The target is a bacterial protein containing a DUF1905 domain, a domain of unknown function. The site considered here spans several strands and neighbouring loops, and mixes aromatic side chains with small polar ones.

Target sequence: MDEYERKIKAKVWLYPGPSPWYFITIPEKNSLEIKKKFGAFHRGWGSIPVRIRLGLTNWDTSIFWEKKGTYILPIKKSVRASEKITSGDTVSFTMTIQNIV

The binder is a nanobody, with three variable loops, CDR1 to CDR3, on a supporting framework.

Starting sequence: QVQLQESGGGLVQAGGSLRLSCTASGRTFGIEYMGWFRQAPGKEREFVATVLVLIGSTDYADSVKGRFTISRDNAKNTVYLQMNSLKPEDTAVYYCAARVLLRPDSIEIYDYWGQGTQVTVSS

This is the structural model for those sequences.
């Protein structure tokens, strides 16, 4: 079983709209590594399942490929409330991807 | 758990246009992407277009960029594929597909497929 685990530091941004979402852009270096290692398995789908550890919170979610050539990571409301996160904040987290059939 | 129903296929002359529709029903909570794939006789199924349901971001296969447009109506759980400037090489069965996160606290992802709709582009 192959794994990809990285500590990442990045800024939180707000995607505006009728249902606004908070995201982190995964840095370009990490995004390219992930695309090379796991991209063939998503076969046109842009999502990769990930496990996130940020502060005291662990959760599972997906990262999504964006047309600008990086992955974005959504941050759900319960995590933002627990970790007191808002747009403009810089956060550090551990992201884990397991090789998936 | 998720049922996908396509419509809008048919016969069209090269250079023409068609619009495909796909409606999701059943357990539609957790759909991450909806999209279109196609399969020509004797060929492998290939990616055509997807939309990230959450924010509406789209992606396309290189072979259809500039000619095809995917769009969504989240209120109706429906996606559309507008196909313009059709070529005989676009002839295929077009499948609607959805990628679903099975549980919010899990990394389990499952893909659902429609029955397909035939698109035939004559020269």

Residues are numbered sequentially along each chain, not by an antibody scheme. Every structure here, and every gain, loss or tie, is a computational estimate rather than a measurement.

In the starting model, the binder's Y33, F37, T50, A97, R99 and D111 surround target W45. CDR2 lies against target Y15, W21, F23 and F64, while CDR3 reaches target P49 and D60. Mutations are always in the binder, and each design is built on and compared with the incumbent, the best design so far.

## Design 1: Y33E+R99G

Y33E+R99G is predicted to impair binding. In the incumbent, Y33 in CDR1 rests against target W45, G46, S47 and F64, and R99 in CDR3 also touches W45. The mutant cannot be placed reliably on the target. Losing both a ring and a long side chain plausibly leaves the tryptophan poorly covered, though their effects cannot be separated. The starting design stays.

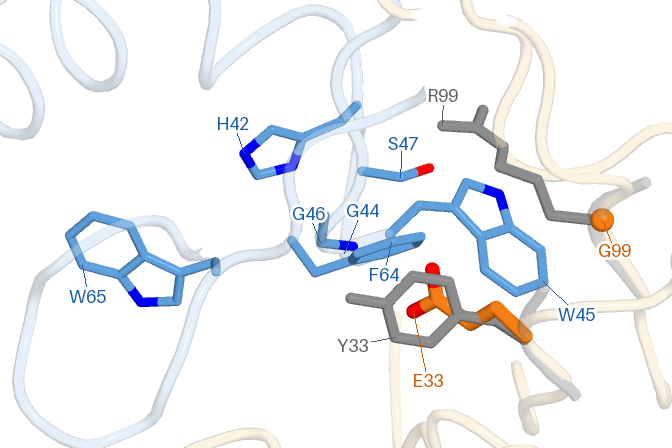
Y33E+R99G laid onto the earlier pose near target W45, G46, S47 and F64, with old side chains gray, new ones orange and target residues blue. These views use one predicted model apiece and draw its polar contacts as dashes; the text follows the consensus of the predictions, so the two can differ.

## Design 2: A98T+R99F

Predicted affinity decreases with A98T+R99F. Both positions are in CDR3, where A98 only grazes target W45 and R99 lies against it. Phenylalanine might seem a natural partner for tryptophan, but no dependable pose emerges. Its rigid ring or the branched threonine may fit badly, and both are dropped.

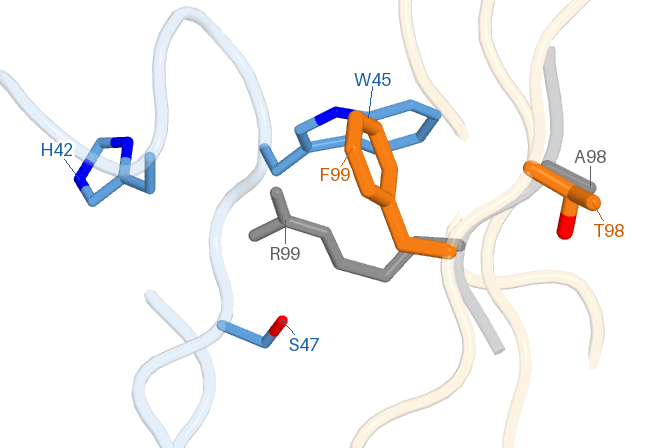
A98T+R99F laid onto the earlier pose beside target H42, W45 and S47.

## Design 3: E32L+D105K

E32L+D105K is predicted to be neutral. E32 in CDR1 hydrogen-bonds to target S47 and S62 and touches F64. Leucine cannot form those bonds and, in a different pose, meets target Y15 and F23 instead. In CDR3, the faint contact of D105 with target D60 gives way to a lysine with no stable partner. New hydrophobic contact may offset the lost polar bonds, but the incumbent is unchanged.

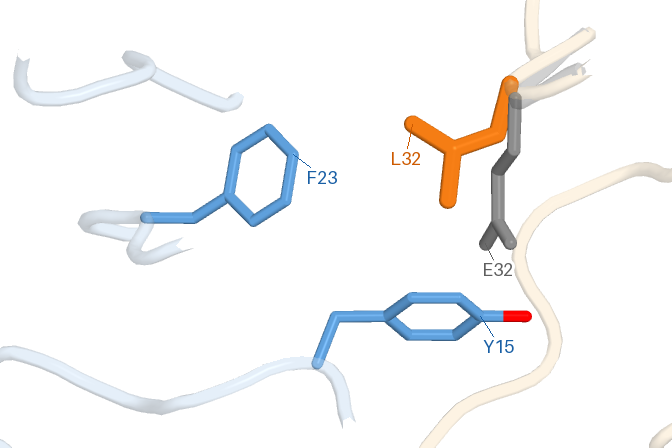
E32L near target Y15 and F23, with the old binder laid onto the new pose.

## Design 4: L52F+I55V

L52F+I55V is inferior by the score. In CDR2, L52 sits against target F64, while I55 touches target Y15 and F23 and makes a backbone hydrogen bond to Y15. The mutant's placement is uncertain. Enlarging one side chain and shortening the other may spoil the fit to these rings, so neither is kept.

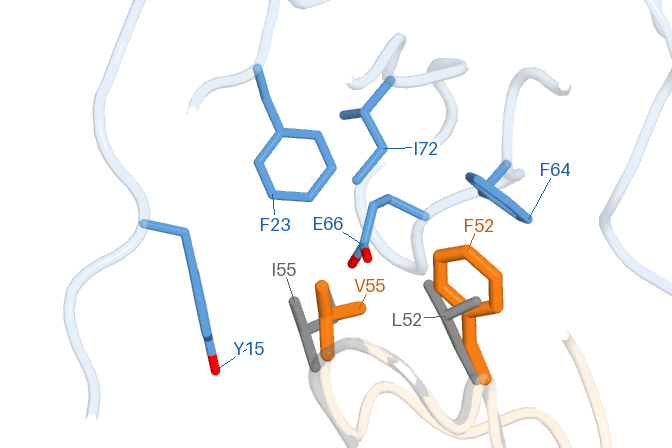
L52F+I55V laid onto the earlier pose near target Y15, F23 and F64.

## Design 5: L54S+I107T

L54S+I107T is predicted to be deleterious. L54 in CDR2 contacts target W21 and F23, and I107 in CDR3 contacts target P49 and D60. Both become smaller and more polar, and the model finds no reliable arrangement. Lost hydrophobic surface is a possible cause, but neither position can be singled out. The starting design remains the incumbent.

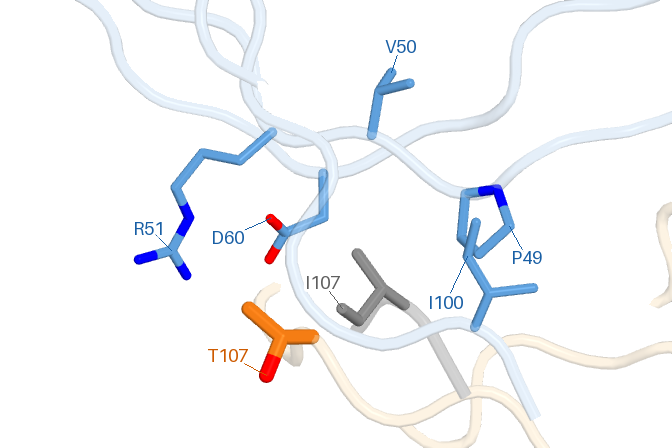
I107T near target P49, V50 and D60.

## Design 6: Y110S

With Y110S, predicted affinity increases greatly. Neither tyrosine nor serine at this CDR3 position keeps a contact with the target, so the effect appears indirect. Binder L54 now reaches target P74, and R99 hydrogen-bonds to the backbone of target F41, although it also nears the positively charged target R43. Binder D111 stops packing against target W45. Removing the ring may let CDR3 settle differently, but the contacts do not establish this. Y110S is carried forward.

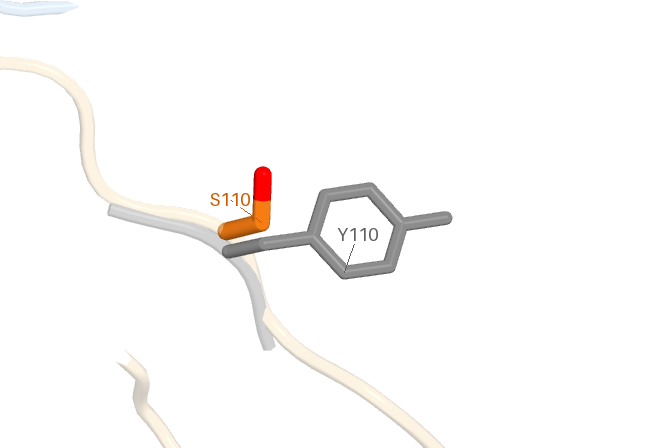
Y110S, with no target residue close enough to be drawn.

## Design 7: Y33R+G35E

Y33R+G35E is predicted to impair binding severely. Besides its packing, Y33 in the new incumbent hydrogen-bonds to the backbone of target G46. Nearby G35 just brushes target W45. Two long, charged side chains may be hard to accommodate beside that ring, and the mutant has no trustworthy pose. It is discarded.

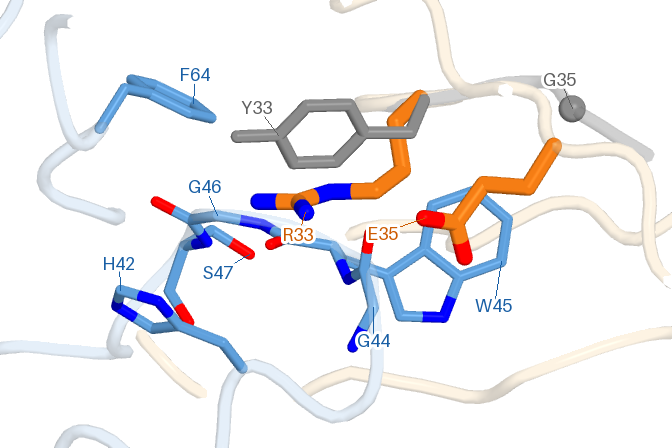
Y33R+G35E laid onto the earlier pose near target W45, G46, S47 and F64.

## Design 8: I107T

I107T alone is predicted to be strongly deleterious. Isoleucine touches target D60, whereas threonine touches D60 and T61 and hydrogen-bonds to the D60 backbone. However, the pose shifts. Binder L54 and S57 gain bonds to target Y15 and K67 respectively, but E32 loses its bonds to target S47 and S62, and L54 leaves target P74. On this background, the local gain seems to cost more elsewhere. The incumbent stays.

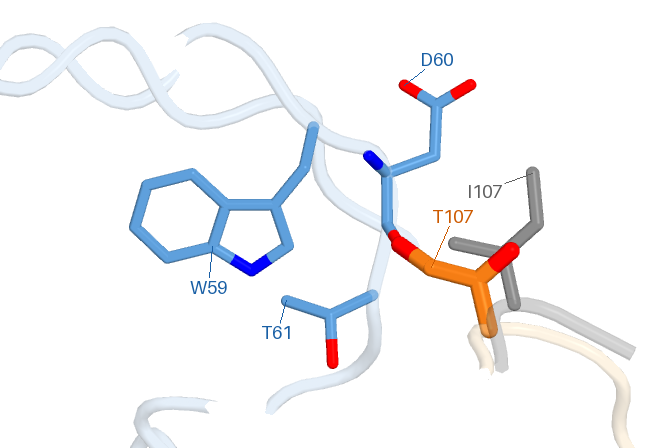
I107T beside target W59, D60 and T61, with the old binder laid onto the new pose.

## Design 9: T50G+I55L

Predicted affinity decreases sharply with T50G+I55L. In CDR2, T50 supports target W45 and I55 meets target Y15 and F23. Glycine removes the first side chain and leucine moves the branch point of the second. Either could loosen the packing, but without a credible pose the cause stays open. Neither is retained.

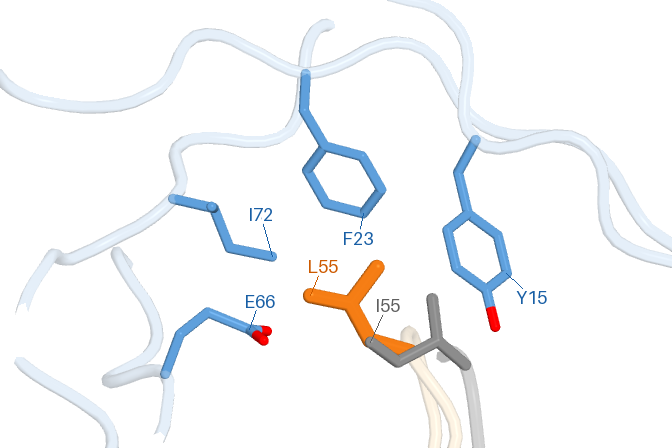
I55L laid onto the earlier pose near target Y15 and F23.

## Design 10: L52F

L52F is far inferior by the score. Leucine fits against target F64, whereas the phenylalanine mutant cannot be positioned with confidence. This isolates one mutation from design 4 and suggests that the space suits a compact aliphatic side chain better than another ring. L52 stays.

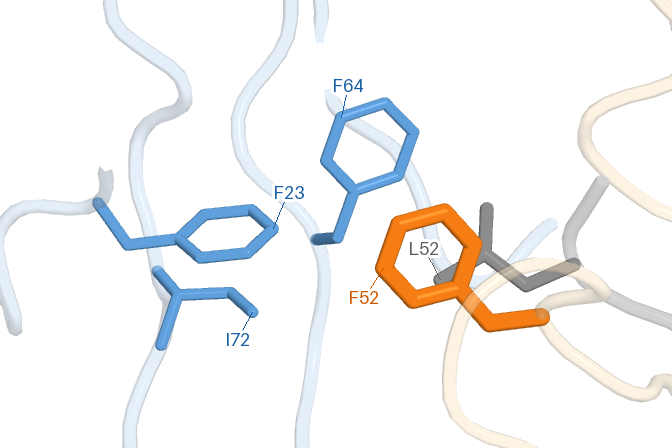
L52F among target F23, F64 and I72.

## Design 11: R99F+I109W

R99F+I109W is predicted to impair binding greatly. Phenylalanine cannot reproduce the arginine side chain's hydrogen bonding, and tryptophan is much bulkier than I109, the CDR3 residue resting on target P49. No reliable complex is modelled. Lost bonding and crowding are both possible explanations, and the pair is dropped.

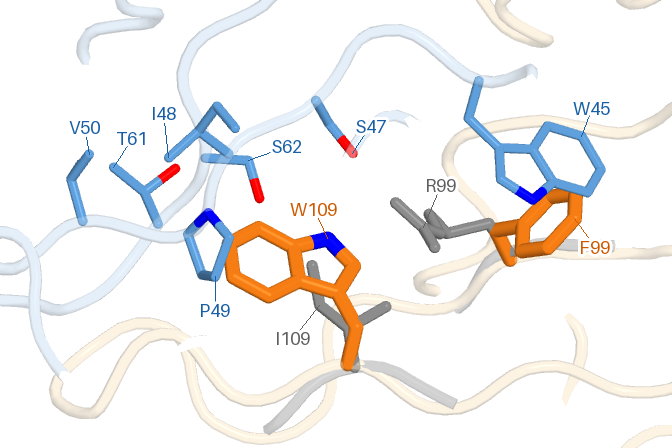
R99F+I109W laid onto the earlier pose near target W45, S47 and P49.

## Design 12: Y33N+D105R

Y33N+D105R is predicted to be highly deleterious. Asparagine touches target W45 and bonds to its backbone, but gives up the tyrosine's contacts with target G46, S47 and F64. Binder E32 also loses its bond to target S47. R105 only skims target R51 and D60, much as D105 skimmed D60. The contacts point toward the missing ring, although the mutations are not separated here. The incumbent holds.

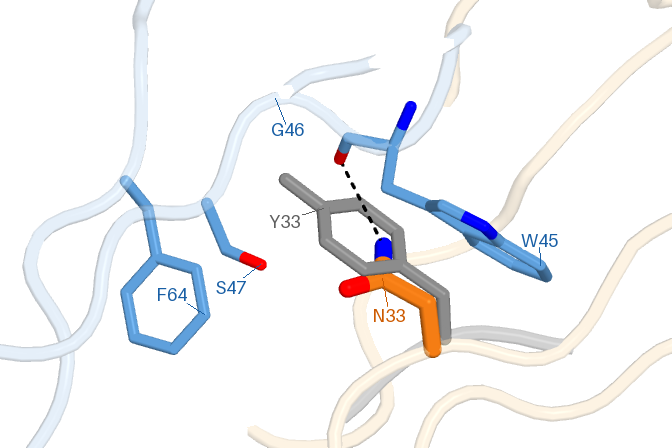
Y33N beside target W45, G46, S47 and F64.

## Design 13: Y33D

With Y33D, predicted affinity decreases steeply. The tyrosine's broad contact from target W45 to F64 gives way to an unresolved pose. Aspartate is probably too short to span this surface, and its charge would be costly to bury. Y33 is kept.

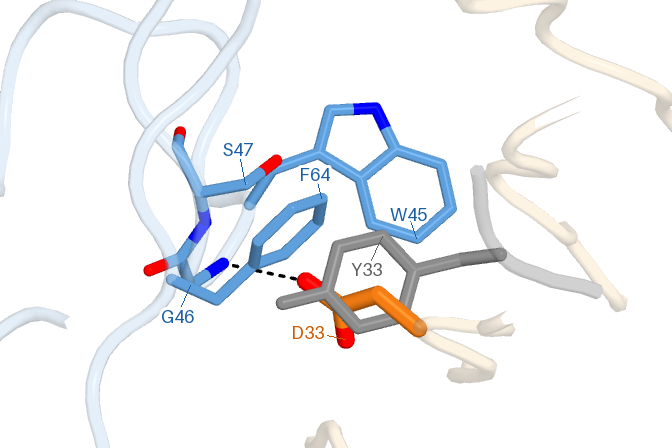
Y33D near target W45, G46, S47 and F64.

## Design 14: S106Y

S106Y is much inferior by the score. S106 in CDR3 has only marginal contact with target D60, yet the tyrosine mutant has no dependable placement. The contacts do not explain so large an effect, though a bulky ring might disturb the loop. Serine stays.

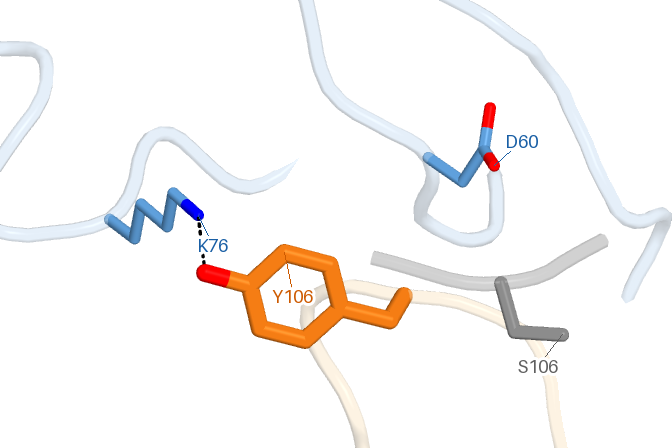
S106Y near target D60 and K76.

## Design 15: L54I+L101R

L54I+L101R is predicted to improve binding. I54 keeps the contacts with target W21 and F23 and exchanges P74 for F64. In CDR3, L101 simply rests on target T61. Arginine preserves that contact and adds hydrogen bonds to the T61 backbone and to target S62. A long chain with a polar tip seems well suited to this strand, though the credit cannot be divided between the mutations. Both enter the incumbent.

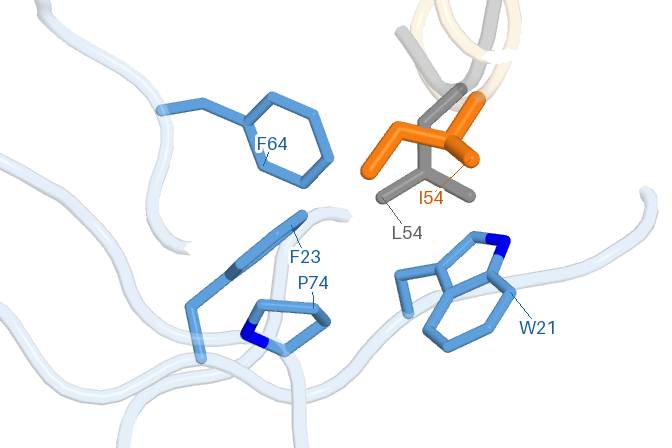
L54I among target W21, F23, F64 and P74.

## Design 16: Y33H

Y33H is predicted to be neutral. Histidine retains contact with target W45, S47 and F64, and hydrogen-bonds to S47 instead of the G46 backbone. Binder I107 gains contact with target V50 and a backbone bond to D60, while E32 loses its bond to target S47 and I54 leaves target F64. Set beside the other substitutions here, this suggests that a ring capable of hydrogen bonding is what matters. The incumbent keeps tyrosine.

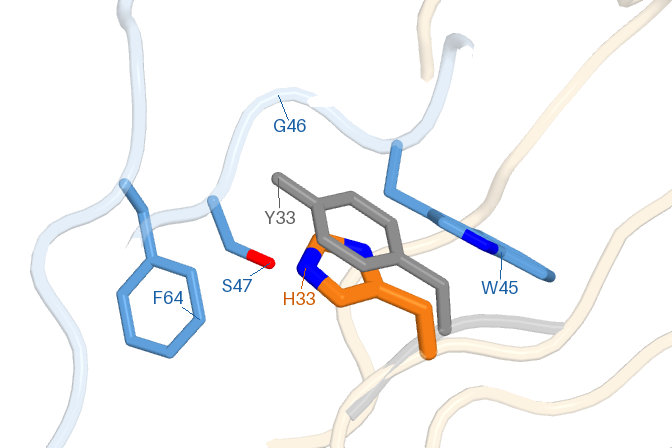
Y33H beside target W45, G46, S47 and F64.

## Design 17: R99L

R99L is predicted to impair binding substantially. In this incumbent, R99 touches target F41 and W45 and hydrogen-bonds to the F41 backbone and to target S47. Leucine keeps only the W45 contact, and binder D111 loses its hydrogen bond to that tryptophan. Arginine's reach and polar bonds apparently outweigh any repulsion from target R43, which also fits the losses in designs carrying glycine or phenylalanine here. R99 stays.

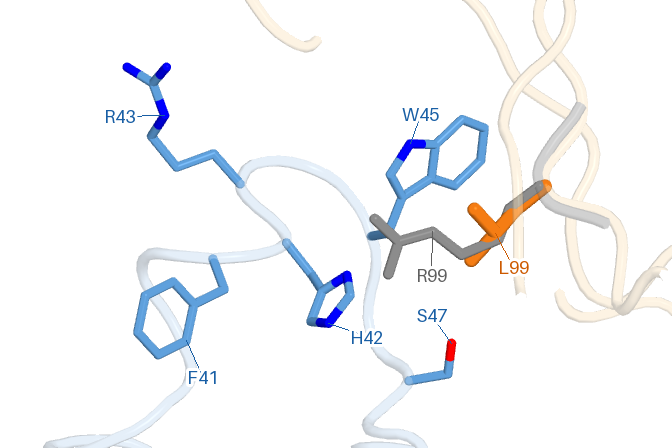
R99L near target F41, R43, W45 and S47.

## Design 18: G35M+A97F

G35M+A97F is far inferior by the score. G35 in CDR1 lightly touches target W45, and A97 at the base of CDR3 sits against it. With both enlarged, no convincing pose is found. The small residues probably leave room for the tryptophan, which added bulk would occupy. Neither mutation is kept.

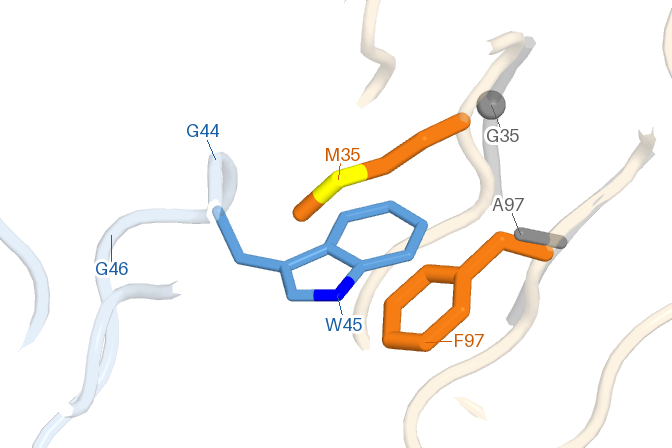
G35M+A97F laid onto the earlier pose beside target G44, W45 and G46.

## Design 19: G30S+I107T

Predicted affinity increases with G30S+I107T. Position 30 in CDR1 has no lasting target contact before or after. T107 keeps target D60 but loses P49, while binder S106 gains a backbone hydrogen bond to D60 and I54 touches target P74. I107T is strongly unfavorable in design 8, so its effect may depend on context, here G30S and the inherited L54I+L101R. Alternatively, G30S may supply the gain despite it. The contacts do not settle this, and both are carried forward.

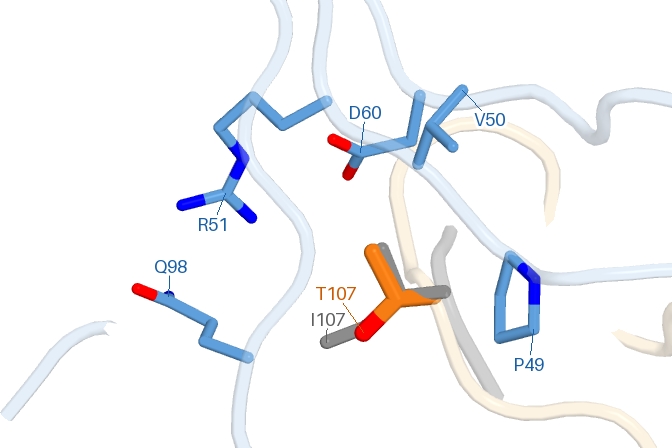
I107T near target P49, V50 and D60.

## What the target wants

Design 19 is the overall best. It carries G30S+L54I+L101R+I107T+Y110S, has a confidently modelled interface, and is predicted to bind far better than the starting design.

Final sequence: QVQLQESGGGLVQAGGSLRLSCTASGRTFSIEYMGWFRQAPGKEREFVATVLVIIGSTDYADSVKGRFTISRDNAKNTVYLQMNSLKPEDTAVYYCAARVRLRPDSTEISDYWGQGTQVTVSS

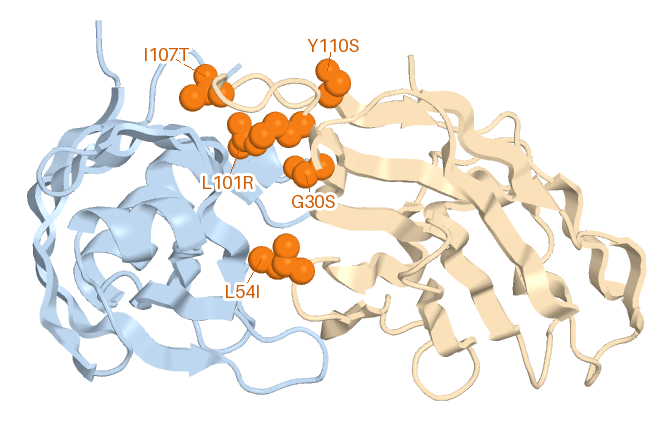
The whole final complex, with the target pale blue, the binder pale orange and side chains that differ from the start as orange spheres.

The predictions favor enclosing target W45 with binder Y33, F37, T50, A97 and R99. Position 33 suits a hydrogen-bonding ring, tyrosine or histidine, and position 99 suits arginine, which both packs and reaches the target backbone. Small residues at 35 and 97 appear to preserve the space.

Against target Y15, W21, F23 and F64, the models favor aliphatic side chains, as in binder L52, I54 and I55. Polar partners serve the target's small polar residues: binder E32 bonds to S47 and S62, and R101 to T61 and S62, although a design lacking E32 ties in another pose. At the edges, binder I109 covers target P49, S106 and T107 meet target D60, and D59 forms a salt bridge with target K67, none of which is tested at position 59 by mutation. Serine is preferred to tyrosine at binder position 110, despite making no steady contact.

The predictions argue against non-aromatic replacements at 33, hydrophobic replacements at 99, bulky rings at 52 or 106, and filling the space around target W45. They also caution against assuming that a mutation such as I107T behaves alike on every background.